Q: What surface does the binder cover, and what are the starting sequences?

The target, an excisionase-family DNA binding domain-containing protein from Tsukamurella: MTTTQTNPSTTSDIDELRSRAAISIPRAGEILGISRANAYSLADRGELPSIALGGRRLVPTAALRAMLGVEA

The starting nanobody: EVQLVESGGGVVQPGGSLRLSCAASGSTVSFKLMAWYRQAPGKQRELVALIGIDDNTKSADSVKGRFTISRVNAKDTVYLQMNSLRPEDTALYYCYMNEIPSRDRPGYWGQGTLVTVSS

Predicted complex (target, then binder):
């Protein structure tokens, strides 16, 4: 049964962190339970790790796993 | 030093409820990433619920609609309200705390509180 759009669960979040090398700043915020605006503010201040890749800023999933206490 | 002490675990019948508490000392719980993990015998540790620095909460698919994480900053305590408990919820439940940003500091783990759901 297809339902209306819902927010991802921690289950799917952890799967994403294990399958991808880096994700967007807003997506990192969703996973850590912080707002989109705060995620950008933290990244701008260097408080949410980000890397430059092809003119984009991405958050390494290894850093997110470390913050969450999730083993690789 | 930061210490996390869980309490509230015990033996409960299926369909019952428990509220776990995680008391922090040596730190506040405000503006921290706080989470509950569980580990059942023979299984890998599983993230059950988290509350982020903006108080947004998330939970695992297996507990969604039944478990609720909350934070009371004045008590330096985080809770996990567990309703409609099932035997598969039997596990050692751990409290976890991390600061954001957290560059080279590991997060903090409690020692765990055991929840047994038996018929």
């Amino acid at each position: 049964m297809t339902t209306t759009q819902t927010n991802p669960s921690t289950t799917s979040d952890i799967d994403e962190l294990r399958s991808r090398a880096a994700i967007s700043i807003p997506r990192a915020g969703e996973i850590l339970g912080i707002s989109r605006a705060n995620a950008y503010s933290l990244a701008d201040r260097g408080e949410l790790p980000s890397i430059a890749l092809g003119g984009r800023r991405l958050v390494p999933t290894a850093a997110l796993r470390a913050m969450l206490g999730v083993e690789a | 030093e930061v210490q996390l002490v869980e309490s509230g675990g015990g033996v409960v019948q299926p369909g019952g409820s428990l509220r776990l508490s995680c008391a922090a000392s040596g730190s506040t719980v405000s503006f921290k990433l706080m989470a509950w993990y569980r580990q059942a015998p023979g299984k890998q540790r599983e993230l059950v619920a988290l509350i982020g620095i903006d108080d947004n909460t998330k939970s695992a698919d297996s507990v969604k609609g039944r478990f609720t994480i909350s934070r009371v900053n004045a008590k330096d305590t985080v809770y996990l309200q567990m309703n409609s408990l099932r035997p598969e919820d039997t596990a050692l439940y751990y409290c976890y705390m991390n600061e954001i940003p957290s560059r080279d500091r590991p997060g903090y783990w409690g020692q765990g509180t055991l929840v047994t759901v038996s018929s």

A: It covers a polar stretch near the target's N-terminus, a central helix end and loop, and a hydrophobic patch near the C-terminus. All structures and outcomes here are computed predictions, plausible but untested by experiment. Numbering runs sequentially along each chain rather than following an antibody scheme, and every change is in the binder.

Q: What does Leu50Arg + Ile53Leu do in CDR2?

A: It is predicted to strengthen binding, and this candidate becomes the current lead. Leu50 rests against target Thr10, whereas Arg50 lies on target Leu32 and hydrogen-bonds to the backbone of Glu30 and Ile31. Arginine's long hydrogen-bond donor plausibly suits the carbonyls exposed at a helix end. Binder position 53 keeps its contact with target Ile34 and gains a backbone-to-backbone hydrogen bond with Gly33. Either change could account for the benefit.

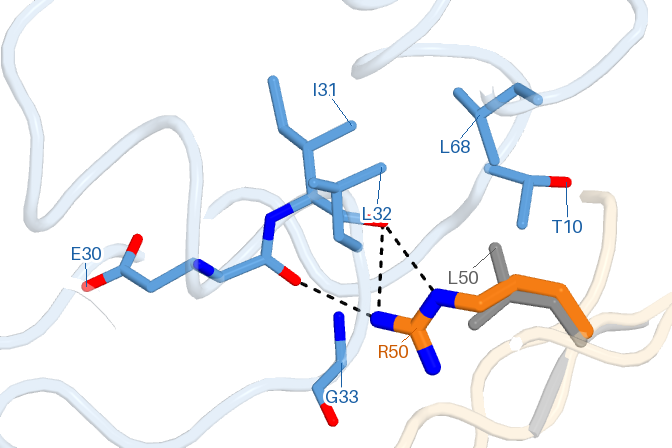
Leu50Arg, with the old side chain gray, the new one orange, and target residues including Thr10, Glu30, Ile31 and Leu32 blue. In every panel, a dashed line is a polar contact in that particular model; a bond that most other predictions lack is treated as absent in the text.

Q: How does Arg50Ser + Tyr96Asn fare?

A: It is strongly disfavored by the calculation. No reliable binding arrangement emerges, so the new contacts are unknown. In the current lead, Tyr96 of CDR3 lies across target Met67, Leu68 and Gly69 and hydrogen-bonds to the backbone of Ala66, Met67 and Gly69. Shortening both it and Arg50 probably removes anchors on separate patches.

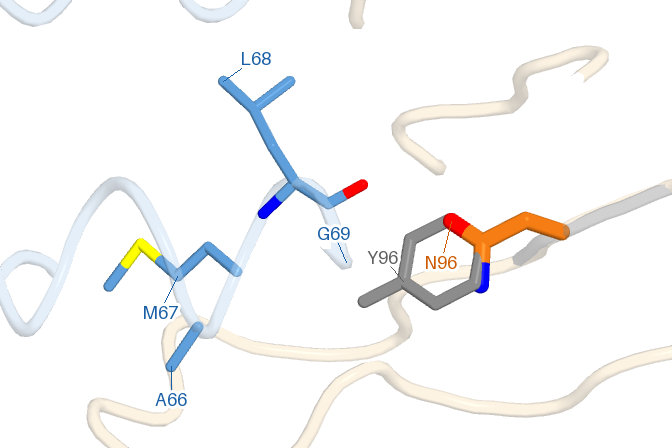
Tyr96Asn, overlaid on the earlier pose, beside target Ala66 through Gly69.

Q: What about Phe31Asp + Pro101Ser + Ser102Thr + Arg105His?

A: The modelled interaction gets stronger, and all four changes enter the current lead. In CDR3, Arg105 has no stable partner, but His105 hydrogen-bonds to the backbone of target Glu47 and rests against Pro49 and Met67. Pro101's packing against target Glu47 gives way to glancing contacts from Ser101 and Thr102. Position 31 in CDR1 makes no lasting contact either way. The histidine is a tempting explanation, but this candidate does not isolate it.

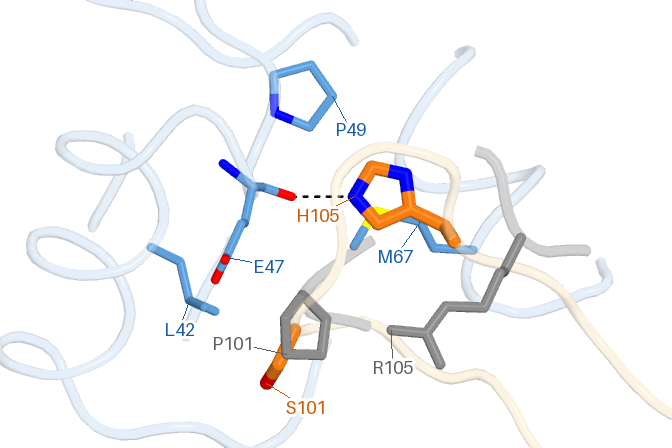
Arg105His and Pro101Ser near target Leu42, Glu47, Pro49 and Met67, with the old binder overlaid on the new pose.

Q: What happens with Gly52Arg in CDR2?

A: It is predicted to be very harmful. Gly52 only grazes target Leu32 and Gly33, and with arginine there the binder cannot be placed with confidence. A long side chain may have no room so close to the target's backbone.

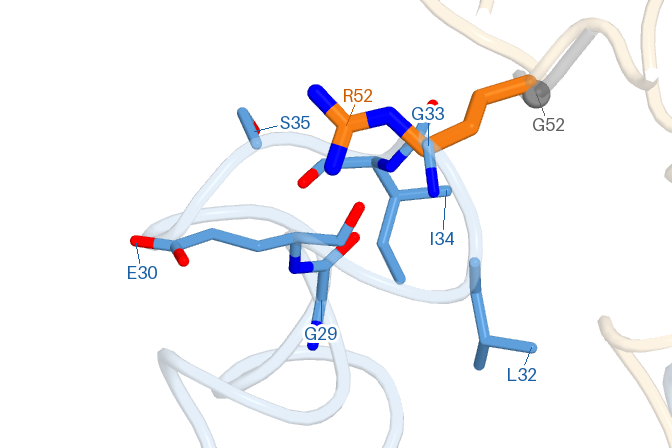
Gly52Arg, superimposed on the earlier pose, near target Leu32, Gly33 and Ile34.

Q: And Lys58Arg, also in CDR2?

A: This is predicted to be harmless but no improvement, so lysine stays. Both side chains form a salt bridge with target Asp13, lie along Pro8 and Ser9, and sit near the like charge of Arg27. Arginine loses the packing against target Thr10, but apparently preserves what matters.

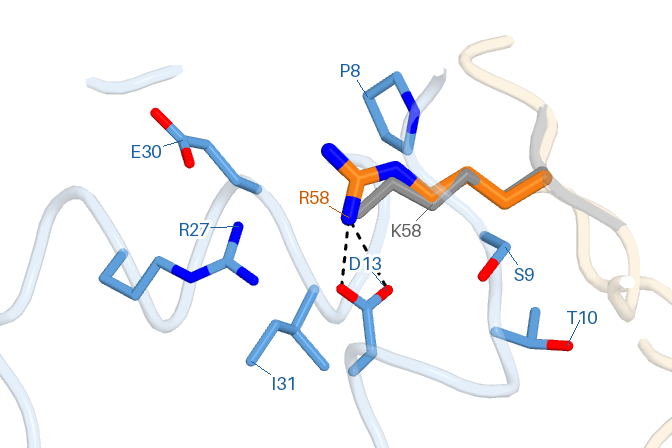
Lys58Arg among target Pro8, Ser9, Thr10, Asp13 and Arg27.

Q: What comes of Leu33Gly + Leu53Ile + Asn56Tyr + Ser59Tyr?

A: The combination is predicted to weaken binding greatly. In the current lead, CDR1's Leu33 touches target Leu32 and Leu68, while CDR2's Leu53 and Asn56 meet target Gly33 and Ser59 bonds to target Thr10. The candidate has no dependable pose. Lost hydrophobic packing or crowding by the tyrosines could be responsible, but their effects cannot be separated.

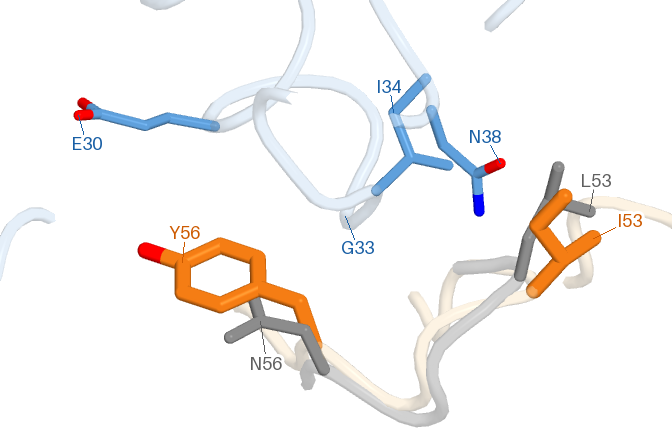
Asn56Tyr and Leu53Ile, placed on the earlier pose, near target Glu30, Gly33, Ile34 and Asn38.

Q: How does Gly52Ser + Lys58Ser compare?

A: The modelled interaction gets weaker. Ser52 hydrogen-bonds to the backbone of target Gly33, but binder Leu53 loses its own bond to that residue. Ser58 bonds to the backbone of target Thr10 while giving up the salt bridge with Asp13. The new hydrogen bonds seem not to repay what is lost.

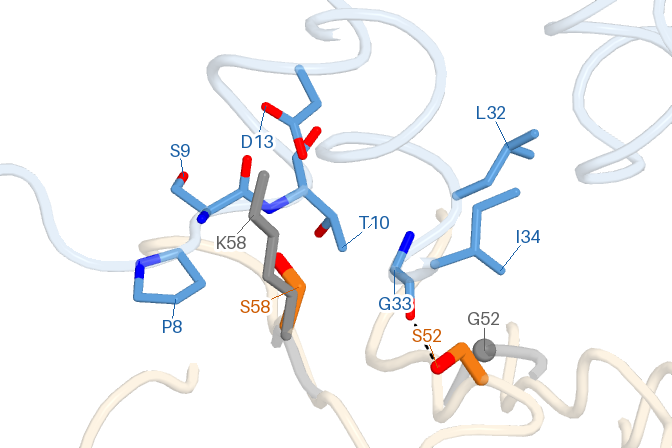
Lys58Ser and Gly52Ser with target residues including Pro8, Thr10, Asp13 and Gly33.

Q: What does Tyr96Leu do?

A: It is predicted to weaken binding sharply. Leucine still touches target Leu68, but loses the packing on Met67 and Gly69 and all of tyrosine's hydrogen bonds to the target backbone. This single change suggests that hydrophobicity is not enough here: the patch appears to suit a broad ring with a polar tip.

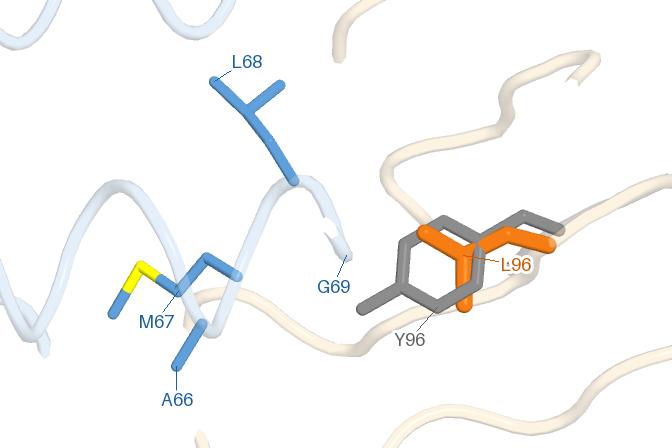
Tyr96Leu beside target Ala66, Met67, Leu68 and Gly69.

Q: What about Leu53Met?

A: Predicted binding is about the same, and the current lead keeps leucine. Methionine retains both the packing against target Ile34 and the backbone bond with Gly33, so either hydrophobic side chain seems to serve.

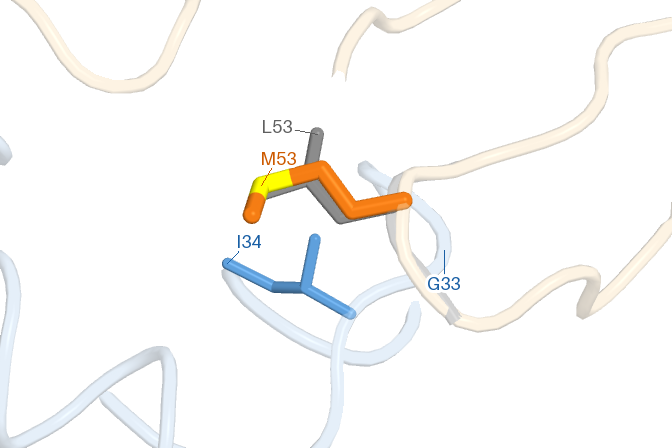
Leu53Met next to target Gly33 and Ile34.

Q: And Ser59Thr?

A: The calculation has no real preference, so serine remains. Both residues hydrogen-bond to target Thr10 through their own backbone, which probably explains the tolerance. Binder Tyr37 loses a bond to the backbone of target Val70 without evident cost.

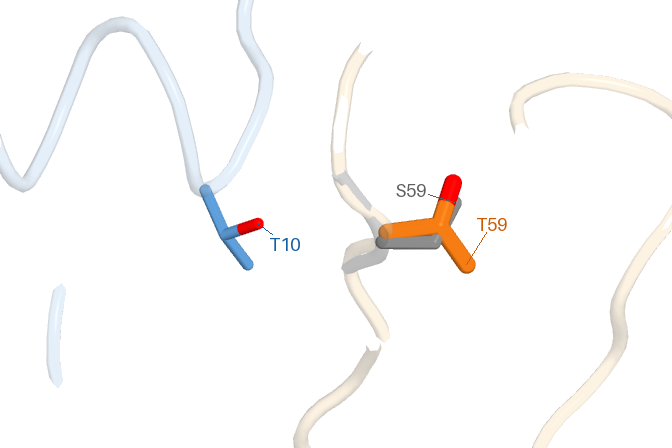
Ser59Thr next to target Thr10.

Q: What is the effect of Thr102Ser, which restores the starting residue?

A: It is predicted to be neutral and is not carried forward. Either residue merely brushes target Glu47, suggesting that threonine's extra methyl group contributes little to the earlier four-change gain.

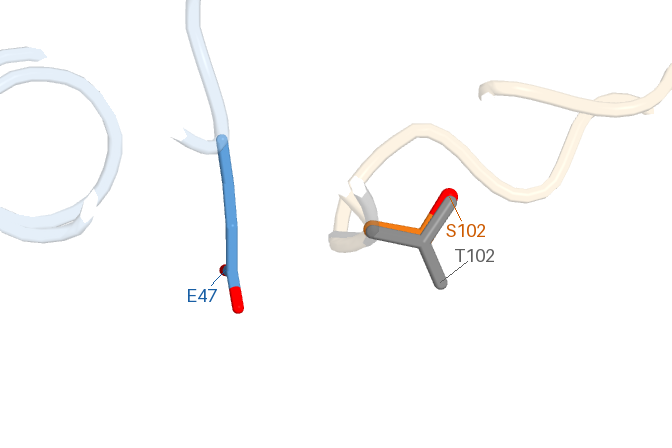
Thr102Ser near target Glu47.

Q: How does Lys58Phe + His105Arg turn out?

A: The calculation heavily disfavors it. There is no trustworthy pose from which to read new contacts. Phenylalanine cannot replace lysine's salt bridge with target Asp13, and the histidine that fits against target Glu47, Pro49 and Met67 is gone. Either loss, or both, may matter.

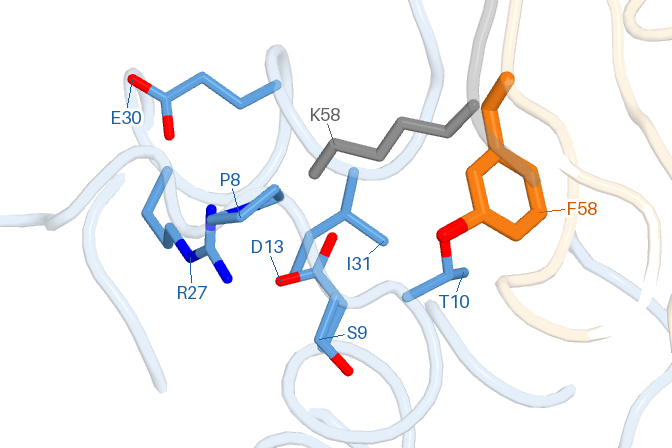
Lys58Phe with target residues including Pro8, Thr10, Asp13 and Arg27.

Q: What does Ile100Lys + Arg103Gly do in CDR3?

A: It is predicted to be harmful. Ile100 sits against target Met67, whereas Lys100 only skims target Glu47. Arg103 bonds to the backbone of target Arg45 and lies along Gly46 and Glu47, whereas glycine has just a faint contact with target Met67. Binder His105 also loses its contacts, so the loop appears to be disturbed beyond the changed positions. Added contacts in CDR2 do not make up the difference.

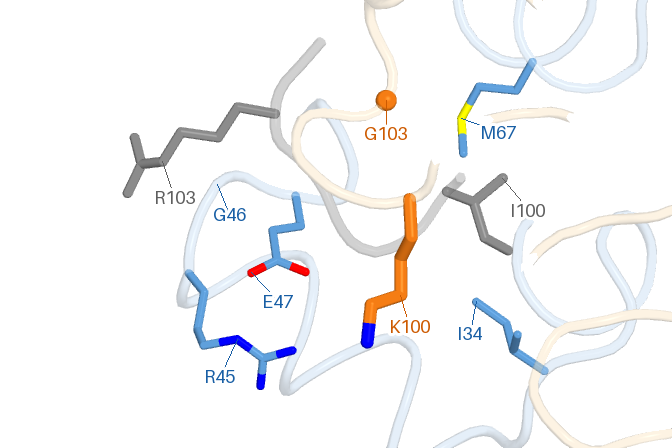
Ile100Lys and Arg103Gly near target Arg45, Gly46, Glu47 and Met67.

Q: What about Gly52Arg + Leu53Thr?

A: This candidate is predicted to be very harmful. Its placement is uncertain, so it is unclear whether threonine keeps any of Leu53's hold on target Gly33 and Ile34. Gly52Arg is strongly disfavored alone, and a smaller neighbor does not rescue it.

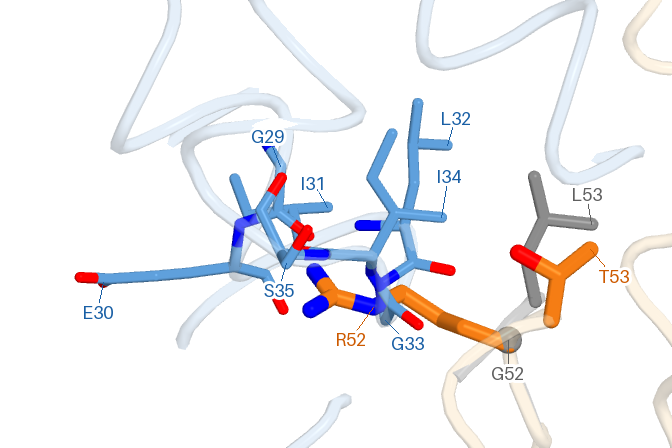
Leu53Thr and Gly52Arg, overlaid on the earlier pose, beside target Gly29 through Ser35.

Q: And Gly52Asn?

A: The modelled interaction gets much weaker. Asparagine makes more contact than glycine, bonding to the backbone of target Leu32 and pressing against Gly33 and Ile34. However, binder Leu53 loses its backbone bond with target Gly33, as in the serine candidate. The side chain may keep the two backbones from meeting closely.

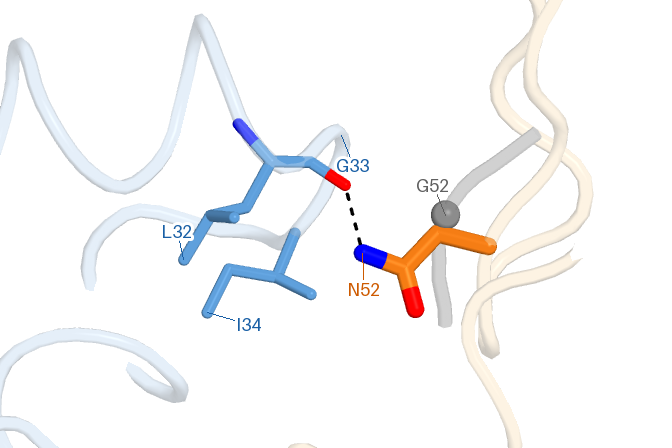
Gly52Asn beside target Leu32, Gly33 and Ile34.

Q: What happens with Asp54Glu + Tyr96Gln?

A: It is predicted to weaken binding considerably. In CDR2, Asp54 hydrogen-bonds to the side chain and backbone of target Ser35, while the longer glutamate finds no stable partner. Gln96 only grazes target Met67, Leu68 and Gly69, without tyrosine's hydrogen bonds. Given Tyr96Leu, losing the tyrosine could be explanation enough, leaving the cost of Asp54Glu unknown.

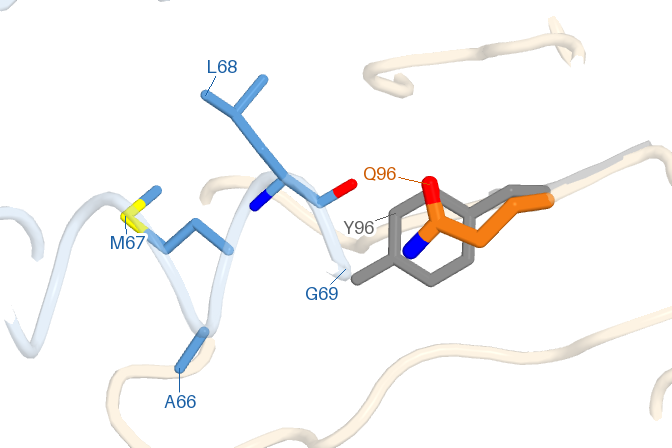
Tyr96Gln beside target Ala66 through Gly69.

Q: How does Gly107Ser in CDR3 fare?

A: It is favored by the calculation and joins the current lead. Neither residue makes lasting contact with the target. Elsewhere, binder Arg103 stops packing against target Glu47, and binder Trp109 against target Gly69, so the contacts do not explain the gain. Serine might restrict the loop's flexibility, but that is conjecture.

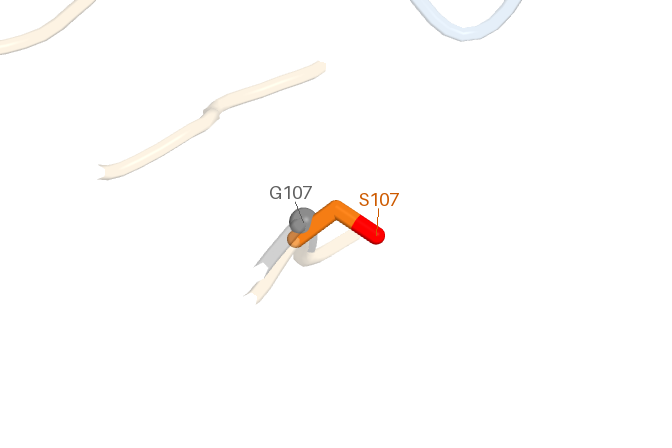
Gly107Ser, with no target residue close enough to be drawn.

Q: What does Gly52Ile do?

A: It is disfavored by the calculation. Isoleucine turns glycine's light touch into packing against target Leu32, Gly33 and Ile34. Meanwhile, binder Leu33 loses contact with target Leu32 and Leu68, and binder Leu47 with target Ile14. Accommodating the side chain seems to shift the binder away from its other hydrophobic contacts.

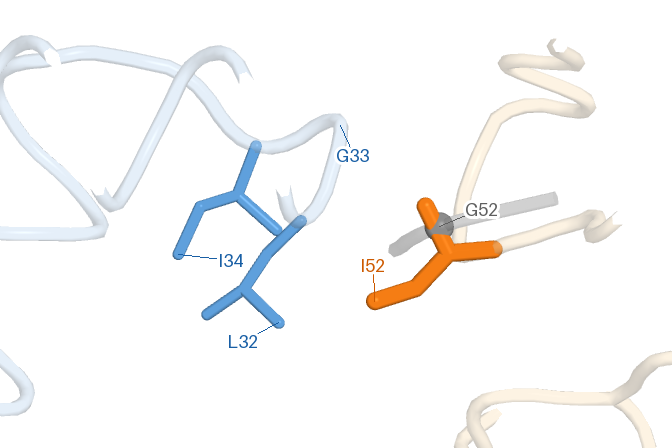
Gly52Ile alongside target Leu32, Gly33 and Ile34.

Q: Which design comes out best overall?

A: The one carrying Phe31Asp + Leu50Arg + Ile53Leu + Pro101Ser + Ser102Thr + Arg105His + Gly107Ser. It is strongly favored over the starting nanobody, and its interface is predicted with confidence.

Its sequence: EVQLVESGGGVVQPGGSLRLSCAASGSTVSDKLMAWYRQAPGKQRELVARIGLDDNTKSADSVKGRFTISRVNAKDTVYLQMNSLRPEDTALYYCYMNEISTRDHPSYWGQGTLVTVSS

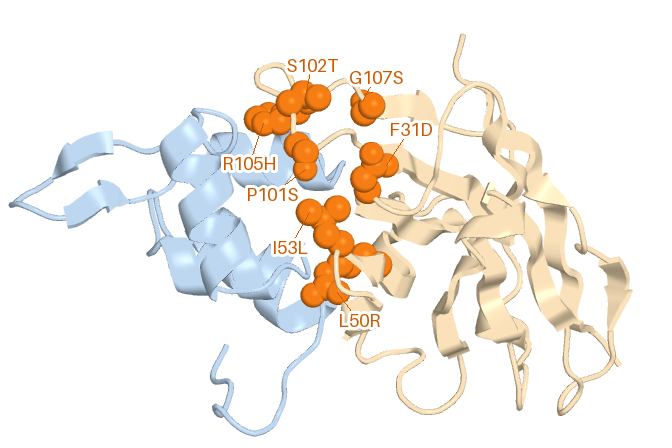
The whole final complex, with the target pale blue, the binder pale orange, and side chains that differ from the start as orange spheres.

Q: What does this target want from a binder?

A: The predictions favor hydrogen bonds to its exposed backbone, with hydrophobic packing alongside. The clearest preferences are binder Tyr96, whose ring and hydroxyl suit target Ala66 through Gly69, and binder Gly52, which appears to let CDR2 approach closely.

In CDR2, the favored design has Arg50 reaching the backbone of target Glu30 and Ile31, a hydrophobic residue at 53 against target Ile34, and Asp54 at target Ser35. Either lysine or arginine at 58 pairs with target Asp13. In CDR3, Ile100 and His105 cover target Met67, Arg103 reaches the backbone of target Arg45, and serine is preferred to glycine at 107. Much of this support comes from combined changes, so individual contributions are less certain. Binder Leu33 and the framework's Tyr37, Leu47 and Asp61 extend the interface.

The predictions tolerate conservative swaps at binder positions 53, 58, 59 and 102. They argue against adding a side chain at 52, replacing Tyr96, and combinations that remove the positive charge at 58 or strip CDR3 of its contacts. A new local contact tends to be a poor trade when it displaces established ones.